# Fitting a minibinder to a helix and its neighbouring loop

How does a protein grip a surface where greasy side chains lie among charged ones? It must cover the nonpolar patches without stranding charges away from water. That problem arises on a helix and loop of the lipopolysaccharide-assembly protein from a Fermentibacteria bacterium.

Target sequence: MCLKRKEGRGDLVTQAYRTAVVVSFLILLSCAYSFRGSLPESIKSVQVEQFRSTVTEYGLEQDITALVTESIVRDGRLSIDNDNPDVRITGSVSYFSRTAVTYTSGEDVEQYKLEIRVVVSMGNAVGNEYIIRDETVSEWLLYDPSEESLDSARARLVTQVSDAVVRRCLSGW

Starting minibinder, 75 residues: ESPKERLADYAVDFLEEYDIEGLSQSELYDNFYEYLKEVDGELEEFSDKDIIEVLFMGESPKGREVWKKLKEARQ

Predicted structure:
């Protein structure tokens, strides 16, 4: 038998191939784990779509969308990602009212009740799996028109309902 | 030019001038707000709503440009 063959080239190529396959497989596992980061406990990003409205009060849906987005940014558990979110929040303003509830002895309105209802959904951005589907968030307050303008009371209520939307969306974690 | 278009132009300039690596989105908002005070003097026509919409809600062509630059700056 020959004492020595030309070696190393075949062994190096075989070892490099096996090493490359193992490294490639580990890289693929890393990517799959990152993609699987869309599991409920690894949800880290959200897109808030512009809310719709079926009510006549102007600007509620725009104000609520902005405040929900701001609350998420300030909360910090989720980041906004408009390109590749883990989940998407959608909603619609379904009800707004201002109703006189008490009167002075002079027949002037003493208190109004303001109420907003929002229907909200949250689901995986890829596919059609919902975490929250068509849930109603309802908030109301009372205000005295002699002490506070409608615009001021509306702003307080919009903040209140936007915070409630965020709390509802984040309560399952 | 609308206030949102001016805000978007300011946001592009801010992202080109400052390093935002490692900032949270809340810190990004606060740093951009302080930048606006310096370049515009008073924030006379810029609401918090408009700032949030420009930075985080990429709905307009300019907002998409801002969002693209924000993503590039985080790379």
């Amino acid at each position: 038998m020959c004492l020595k063959r030309k070696e190393g080239r075949g062994d190096l190529v075989t070892q490099a191939y096996r090493t490359a396959v193992v490294v490639s497989f580990l890289i693929l596992l890393s990517c799959a784990y990152s993609f699987r980061g869309s599991l409920p406990e690894s949800i880290k990003s959200v897109q808030v779509e512009q809310f719709r409205s079926t009510v006549t009060e102007y600007g509620l849906e725009q104000d609520i969308t902005a405040l929900v987005t701001e609350s998420i940014v300030r909360d910090g558990r989720l980041s906004i990602d408009n390109d590749n979110p883990d989940v998407r929040i959608t909603g619609s303003v379904s009800y707004f009212s201002r109703t006189a509830v008490t009167y002075t002895s002079g027949e002037d309105v003493e208190q109004y009740k303001l109420e907003i209802r929002v229907v909200v959904s949250m689901g995986n951005a890829v596919g059609n799996e919902y975490i929250i589907r068509d849930e109603t968030v309802s908030e109301w307050l009372l205000y005295d028109p002699s002490e506070e303008s409608l615009d001021s009371a509306r702003a307080r209520l919009v903040t209140q309902v936007s915070d409630a939307v965020v709390r509802r969306c984040l309560s399952g974690w | 030019e609308s206030p949102k278009e001016r805000l978007a132009d300011y946001a592009v300039d801010f992202l080109e001038e400052y390093d935002i690596e490692g900032l949270s989105q809340s810190e990004l908002y606060d740093n951009f707000y302080e930048y606006l005070k310096e370049v515009d003097g008073e924030l006379e026509e810029f609401s918090d709503k408009d700032i949030i919409e420009v930075l985080f809600m990429g709905e307009s062509p300019k907002g998409r440009e801002v969002w693209k630059k924000l993503k590039e700056a985080r790379q």

All structures here are computed, and every effect on binding is estimated from them rather than measured. Each candidate carries swaps in the template, the best design so far. Residues belong to the binder unless identified as the target's.

## Around target Asp83 and Arg74

Problem: Lys71 rests against target Asp83 in a salt bridge. What does K71R do?

Solution: Predicted binding hardly moves, and Lys71 stays. Arginine makes the same contacts, suggesting that either positive side chain serves.

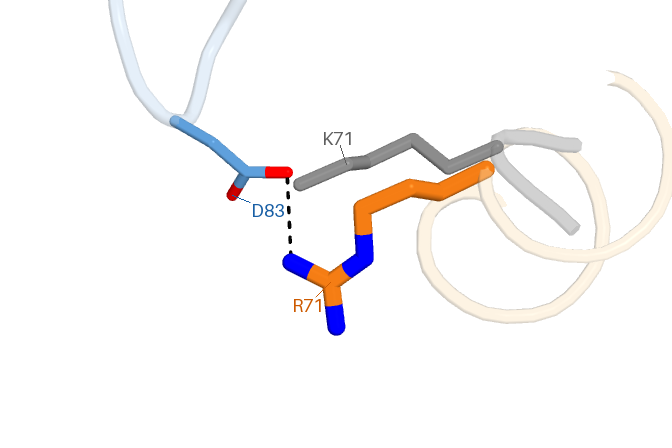
K71R beside target Asp83, with the old side chain gray, the new one orange and target residues blue. Each close-up shows one of several predicted models, with close polar atoms joined by dashes; the text counts only contacts that most of the models share.

Problem: Asp30 forms a salt bridge with target Arg74. How does D30N fare?

Solution: It is expected to hurt. Asparagine finds no lasting partner, probably because it lacks the charge, and Lys49 slips off target Gln62.

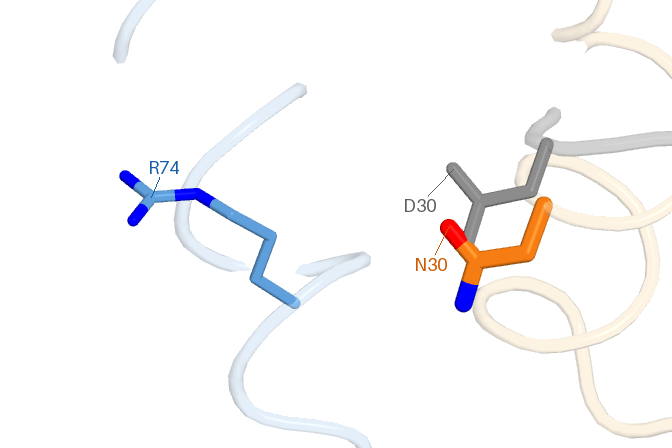
D30N near target Arg74.

Problem: Trp67 lies against target Asp81 and Asn82 and hydrogen-bonds to target Asp83. What follows from W67Y?

Solution: The swap is expected to hurt. Tyrosine touches only target Asn82, bonding to its backbone, so the smaller ring apparently covers too little of the loop.

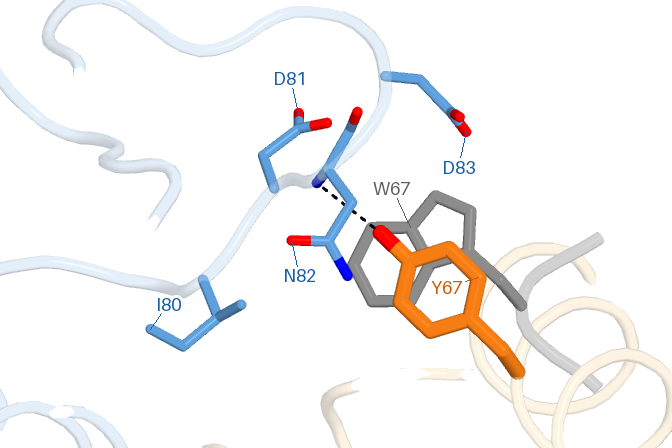
W67Y against target Ile80, Asp81, Asn82 and Asp83.

## Helices 2 and 3 and the target helix

Problem: Glu53 grazes target Gln62 and Ala66, while Glu34, Glu65 and Lys68 have no regular target partner. What comes of E34D, E53L, E65K and K68E together?

Solution: The combination is expected to help, and becomes the template. Leu53 settles onto target Gln62 and Ala66, Ile52 reaches that alanine too, and Lys49 shifts its packing from target Gln62 to target Asp63. Asp34 and Lys65 remain unengaged, and Glu68 sits near the like charge of target Asp83. Better nonpolar cover around the alanine is a plausible cause, though no swap is isolated.

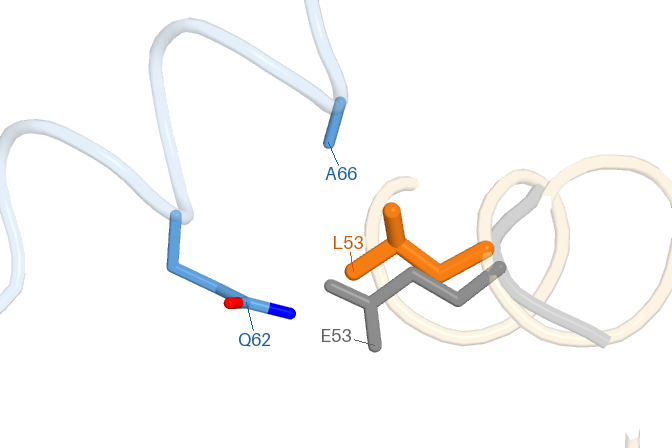
E53L beside target Gln62 and Ala66.

Problem: In this template, Asp30 has no persistent target contact. What does D30N do now?

Solution: It is expected to hurt badly. Asn30 has no partner either, so the contacts leave this unexplained.

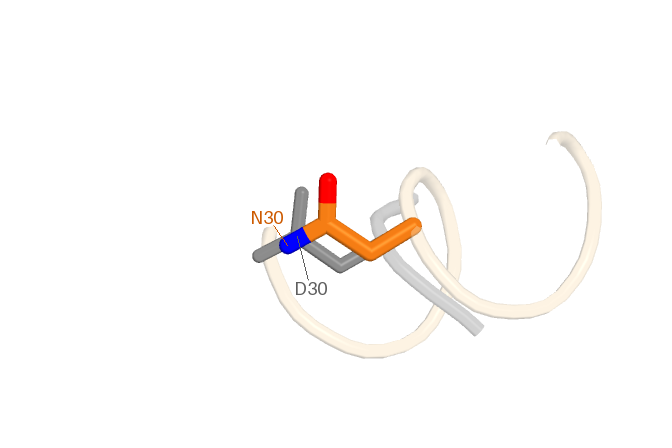
D30N, with no target residue close enough to draw.

Problem: Leu28, in helix 2, has no stable contact with the target. Does L28I matter?

Solution: This swap is expected to help, and joins the template. Ile28 also stays off the target, so direct contact is no explanation. Its different branching might adjust how the helix sits.

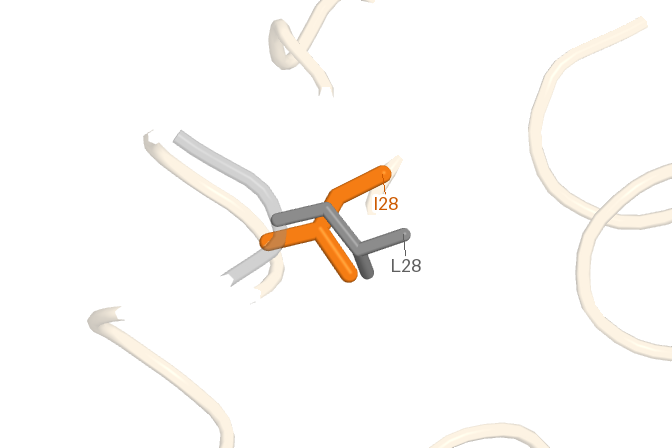
L28I, with no target residue within drawing range.

Problem: Asp30 now pairs with target Arg74 again. What happens with D30E, one carbon longer?

Solution: Expect it to hurt greatly. The salt bridge disappears, along with the hydrogen bond from Ser26 to target Arg74. Leu53 leaves target Thr65 and Met57 leaves target Gln50, although Lys49 gains a salt bridge to target Asp63. The extra length seems to fit poorly among these particular neighbours.

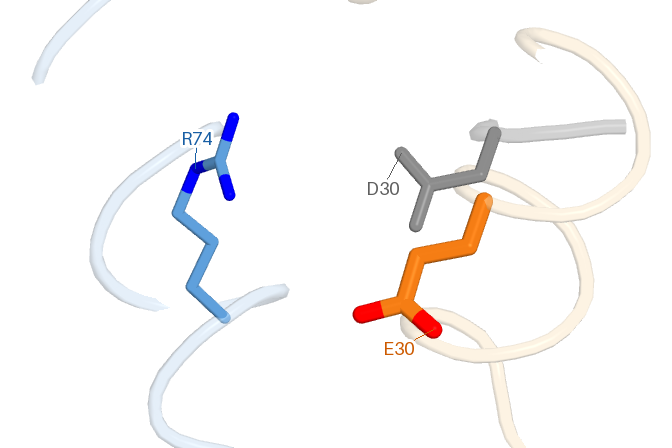
D30E near target Arg74.

## Helices 3 and 4, from target Ala66 to Asp83

Problem: Arg64, in helix 4, forms a salt bridge with target Asp83. What about R64H?

Solution: Histidine is expected to hurt. Shorter and mostly neutral, it probably cannot sustain the pairing, and it loses contact. Ile52 picks up target Thr69, but Leu53 and Met57 let go of target Thr65 and Gln50, respectively.

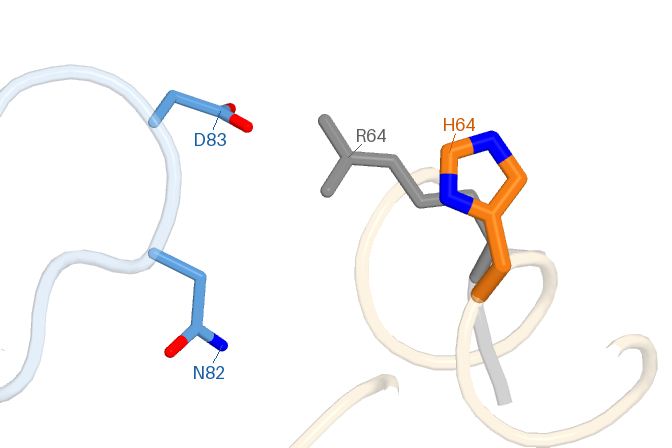
R64H near target Asn82 and Asp83.

Problem: Ile52, in helix 3, nestles against target Ala66 and Glu70. How does I52N compare?

Solution: It is expected to hurt severely, and no reliable binding arrangement emerges. A polar amide here would likely shed water without finding replacement hydrogen bonds.

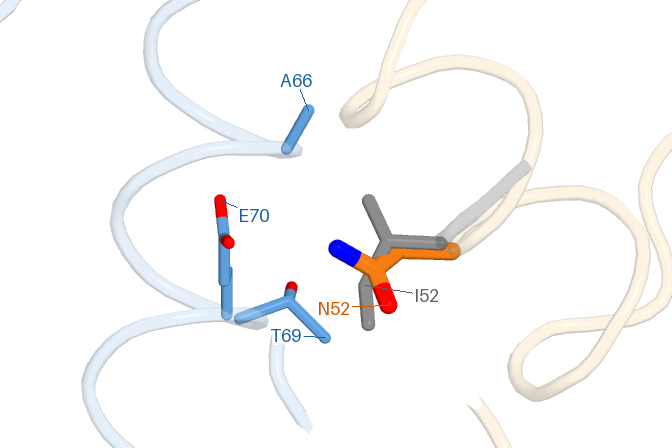
I52N laid onto the template's pose, near target Ala66, Thr69 and Glu70.

Problem: Glu68 lies close to target Asp83, negative beside negative. What does E68D change?

Solution: The prediction is essentially level, so Glu68 remains. The shorter aspartate withdraws from the target, which suggests the repulsion costs little.

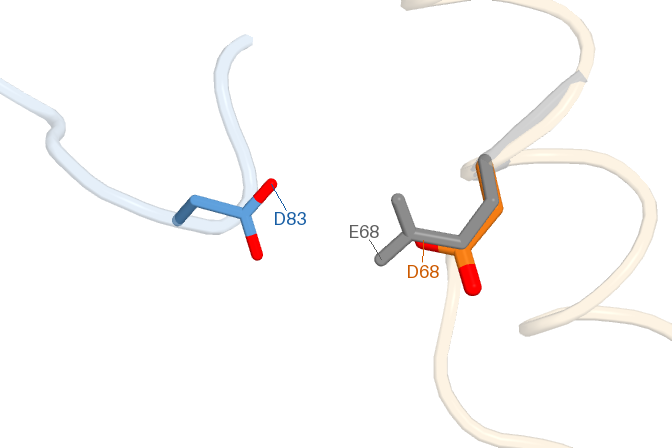
E68D near target Asp83.

## Across the face, from target Gln62 to the Ile80 loop

Problem: Ser26 touches target Val73 and hydrogen-bonds to target Arg74. Phe56 covers target Val73 and Ile80, its backbone bonding to target Asn82. Ile52 meets target Ala66 and Glu70, and Arg64 pairs with target Asp83. What do S26Q, I52Y, F56Y and R64K do?

Solution: Together they are expected to hurt heavily. Tyr56 preserves the old contacts, but Tyr52 trades target Ala66 for target Val73, Gln26 merely leans on target Arg74, and Lys64 disengages. Tyr29 and Asp30 both lose target Arg74. Gln25 stops packing against target Ile80 and gains a bond to target Leu78's backbone. Added bulk may displace helix 2, though no single swap can be blamed.

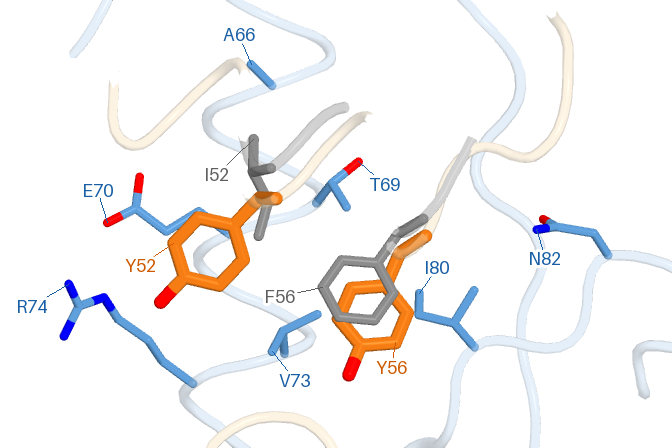
F56Y and I52Y among target residues including Ala66, Glu70, Val73 and Ile80.

Problem: Gln25 lies along target Ser79 and Ile80, bonding to the latter's backbone. Asp30 pairs with target Arg74, Lys49 touches target Asp63, Ala66 and Leu67, and Trp67 spans target Ile80 through Asp83. How do Q25Y, D30H, K49I and W67K fare?

Solution: This set is expected to hurt badly, leaving the binder's placement uncertain. Changing polar partners across the whole face probably removes too much at once.

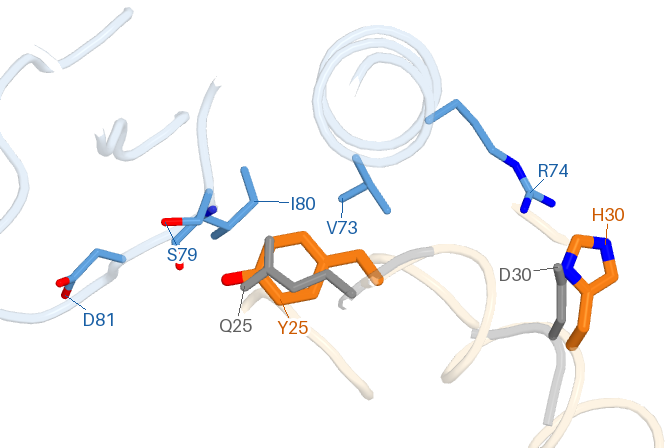
Q25Y and D30H laid onto the template's pose, near target Arg74, Ser79 and Ile80.

Problem: Leu53 covers target Gln62, Thr65 and Ala66, with Lys49 and Ile52 sharing that alanine and Gln25 holding target Ile80. What results from Q25M, K49E, I52F and L53E?

Solution: They are expected to hurt greatly, and yield no trustworthy complex. New acids facing an acidic helix may contribute, as may the bulky ring or the missing amide.

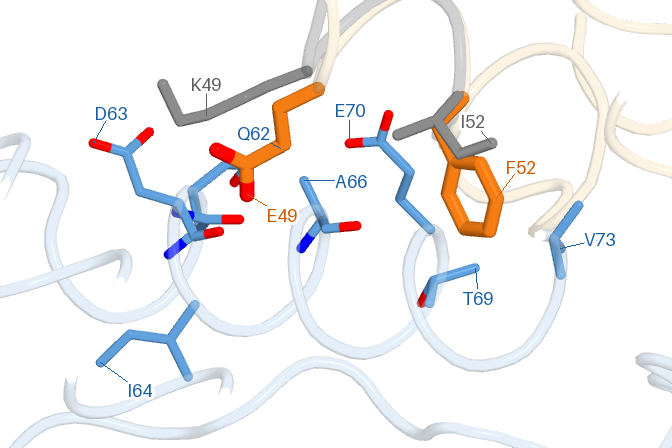
I52F and K49E laid onto the template's pose, near target Asp63, Ala66 and Glu70.

Problem: Gln25 bonds to target Ile80, Asp30 pairs with target Arg74, and Ile52 and Leu53 flank target Ala66. What about the close relatives Q25E, D30N, I52L and L53F?

Solution: The group is expected to hurt severely, with no convincing fit. D30N is already unfavourable alone in earlier templates, so the others' share is unknown.

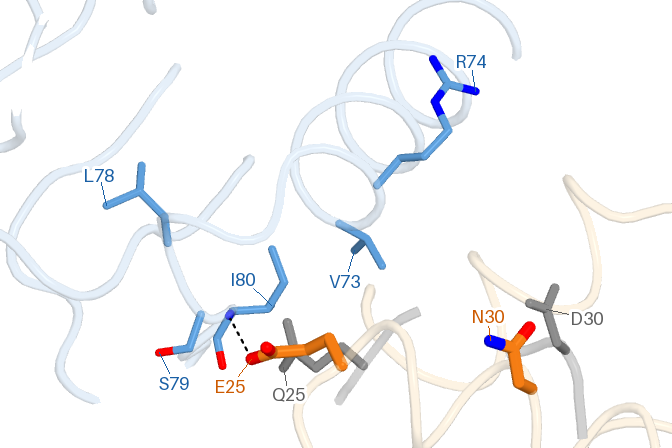
Q25E and D30N near target Arg74, Ser79 and Ile80.

Problem: Gln25 sets its amide beside target Ser79 and Ile80. What does Q25R do alone?

Solution: Arginine is expected to hurt sharply, and the binder cannot be placed with confidence. A long, charged side chain probably cannot reproduce glutamine's close fit to the loop backbone.

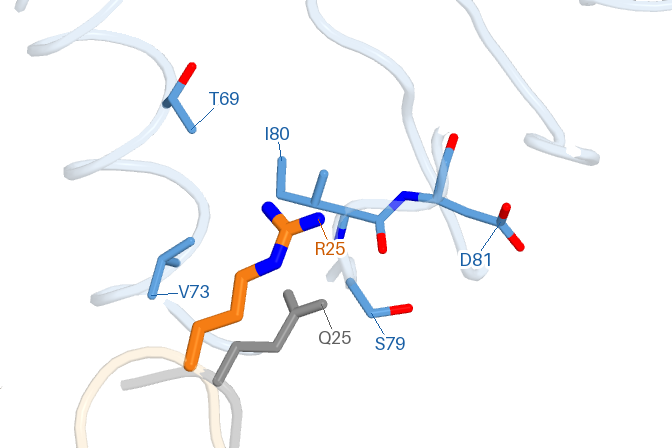
Q25R laid onto the template's pose, near target Val73, Ser79 and Ile80.

## Around target Thr65 and Ala66

Problem: Ser26 and Asp30 engage target Arg74, Leu53 covers target Gln62, Thr65 and Ala66, and loop residue Glu59 brushes target Gln50. Where do S26A, D30E, L53M and E59S lead?

Solution: They are expected neither to help nor to hurt, and the template stands. Ala26 retains target Val73, Glu30 only skims target Arg74, Met53 keeps target Thr65 and Ala66, and Ser59 is unengaged. Ile52 adds target Thr69 and Val73. Since D30E alone fares so poorly, its companions presumably compensate, perhaps through this extra packing.

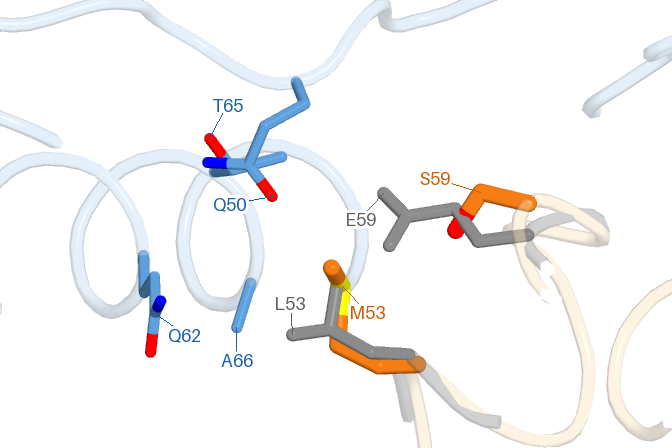
L53M and E59S near target Gln50, Gln62, Thr65 and Ala66.

Problem: Lys49 stretches over target Asp63, Ala66 and Leu67. What is the effect of K49R?

Solution: Little change is expected, and lysine is kept. Arginine covers the same residues, probably because both offer a long stem with a positive tip.

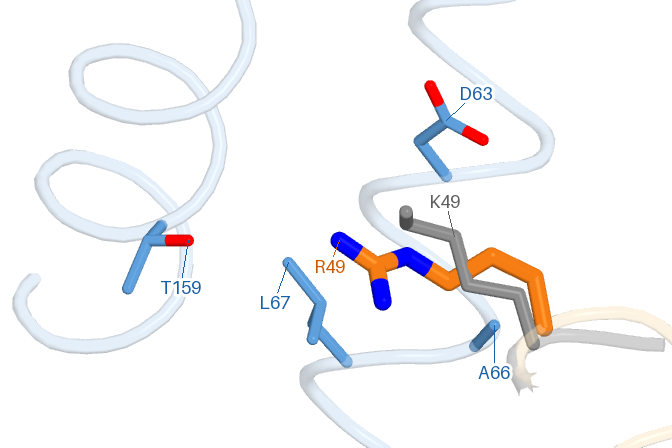
K49R beside target Asp63, Ala66, Leu67 and Thr159.

Problem: Asp48 has no regular target partner, Lys49 and Ile52 meet around target Ala66, and Trp67 spans the target loop. What do D48E, K49N, I52M and W67L bring?

Solution: Expect them to hurt a great deal. Glu48 stays unengaged, Asn49 bonds to target Asp63 and touches target Ala66, and Met52 lies on target Thr69 and Glu70. Leu67 retains only target Asn82. Gln25 and Met57 rearrange their contacts, and Tyr29 loses target Arg74. Reduced loop coverage would echo W67Y, but the causes cannot be separated.

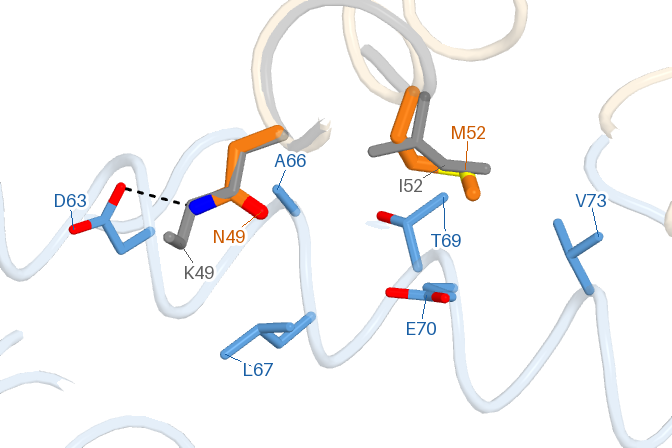
I52M and K49N near target Asp63, Ala66, Thr69 and Glu70, with the old binder laid onto the new pose.

## The whole interface

The best design carries L28I, E34D, E53L, E65K and K68E. Together these swaps are expected to help greatly relative to the start, and the interface is predicted with confidence.

Final sequence: ESPKERLADYAVDFLEEYDIEGLSQSEIYDNFYDYLKEVDGELEEFSDKDIILVLFMGESPKGRKVWEKLKEARQ

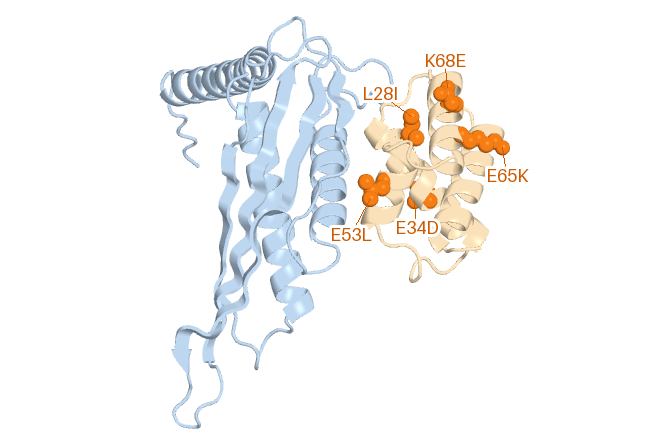
The final complex, with the target pale blue, the binder pale orange and side chains that differ from the start as orange spheres.

So what does this target want? Along its helix, the predictions favor medium-sized nonpolar side chains, Ile52 and Leu53, around target Ala66, with lysine or arginine at binder position 49. Phe56 covers target Val73 and Ile80, although it is never varied alone. Asp30 is the preferred partner for target Arg74, supported by Ser26 and Tyr29, and Ile28 is favored without any direct contact.

Along the target loop, the predictions favor the neutral amide of Gln25, the broad ring of Trp67, and positive charges at binder positions 64 and 71 facing target Asp83. They argue against asparagine at binder position 30 or 52, arginine at 25, histidine at 64 and a smaller side chain at 67. Glutamate at 30 is tolerated only alongside other swaps.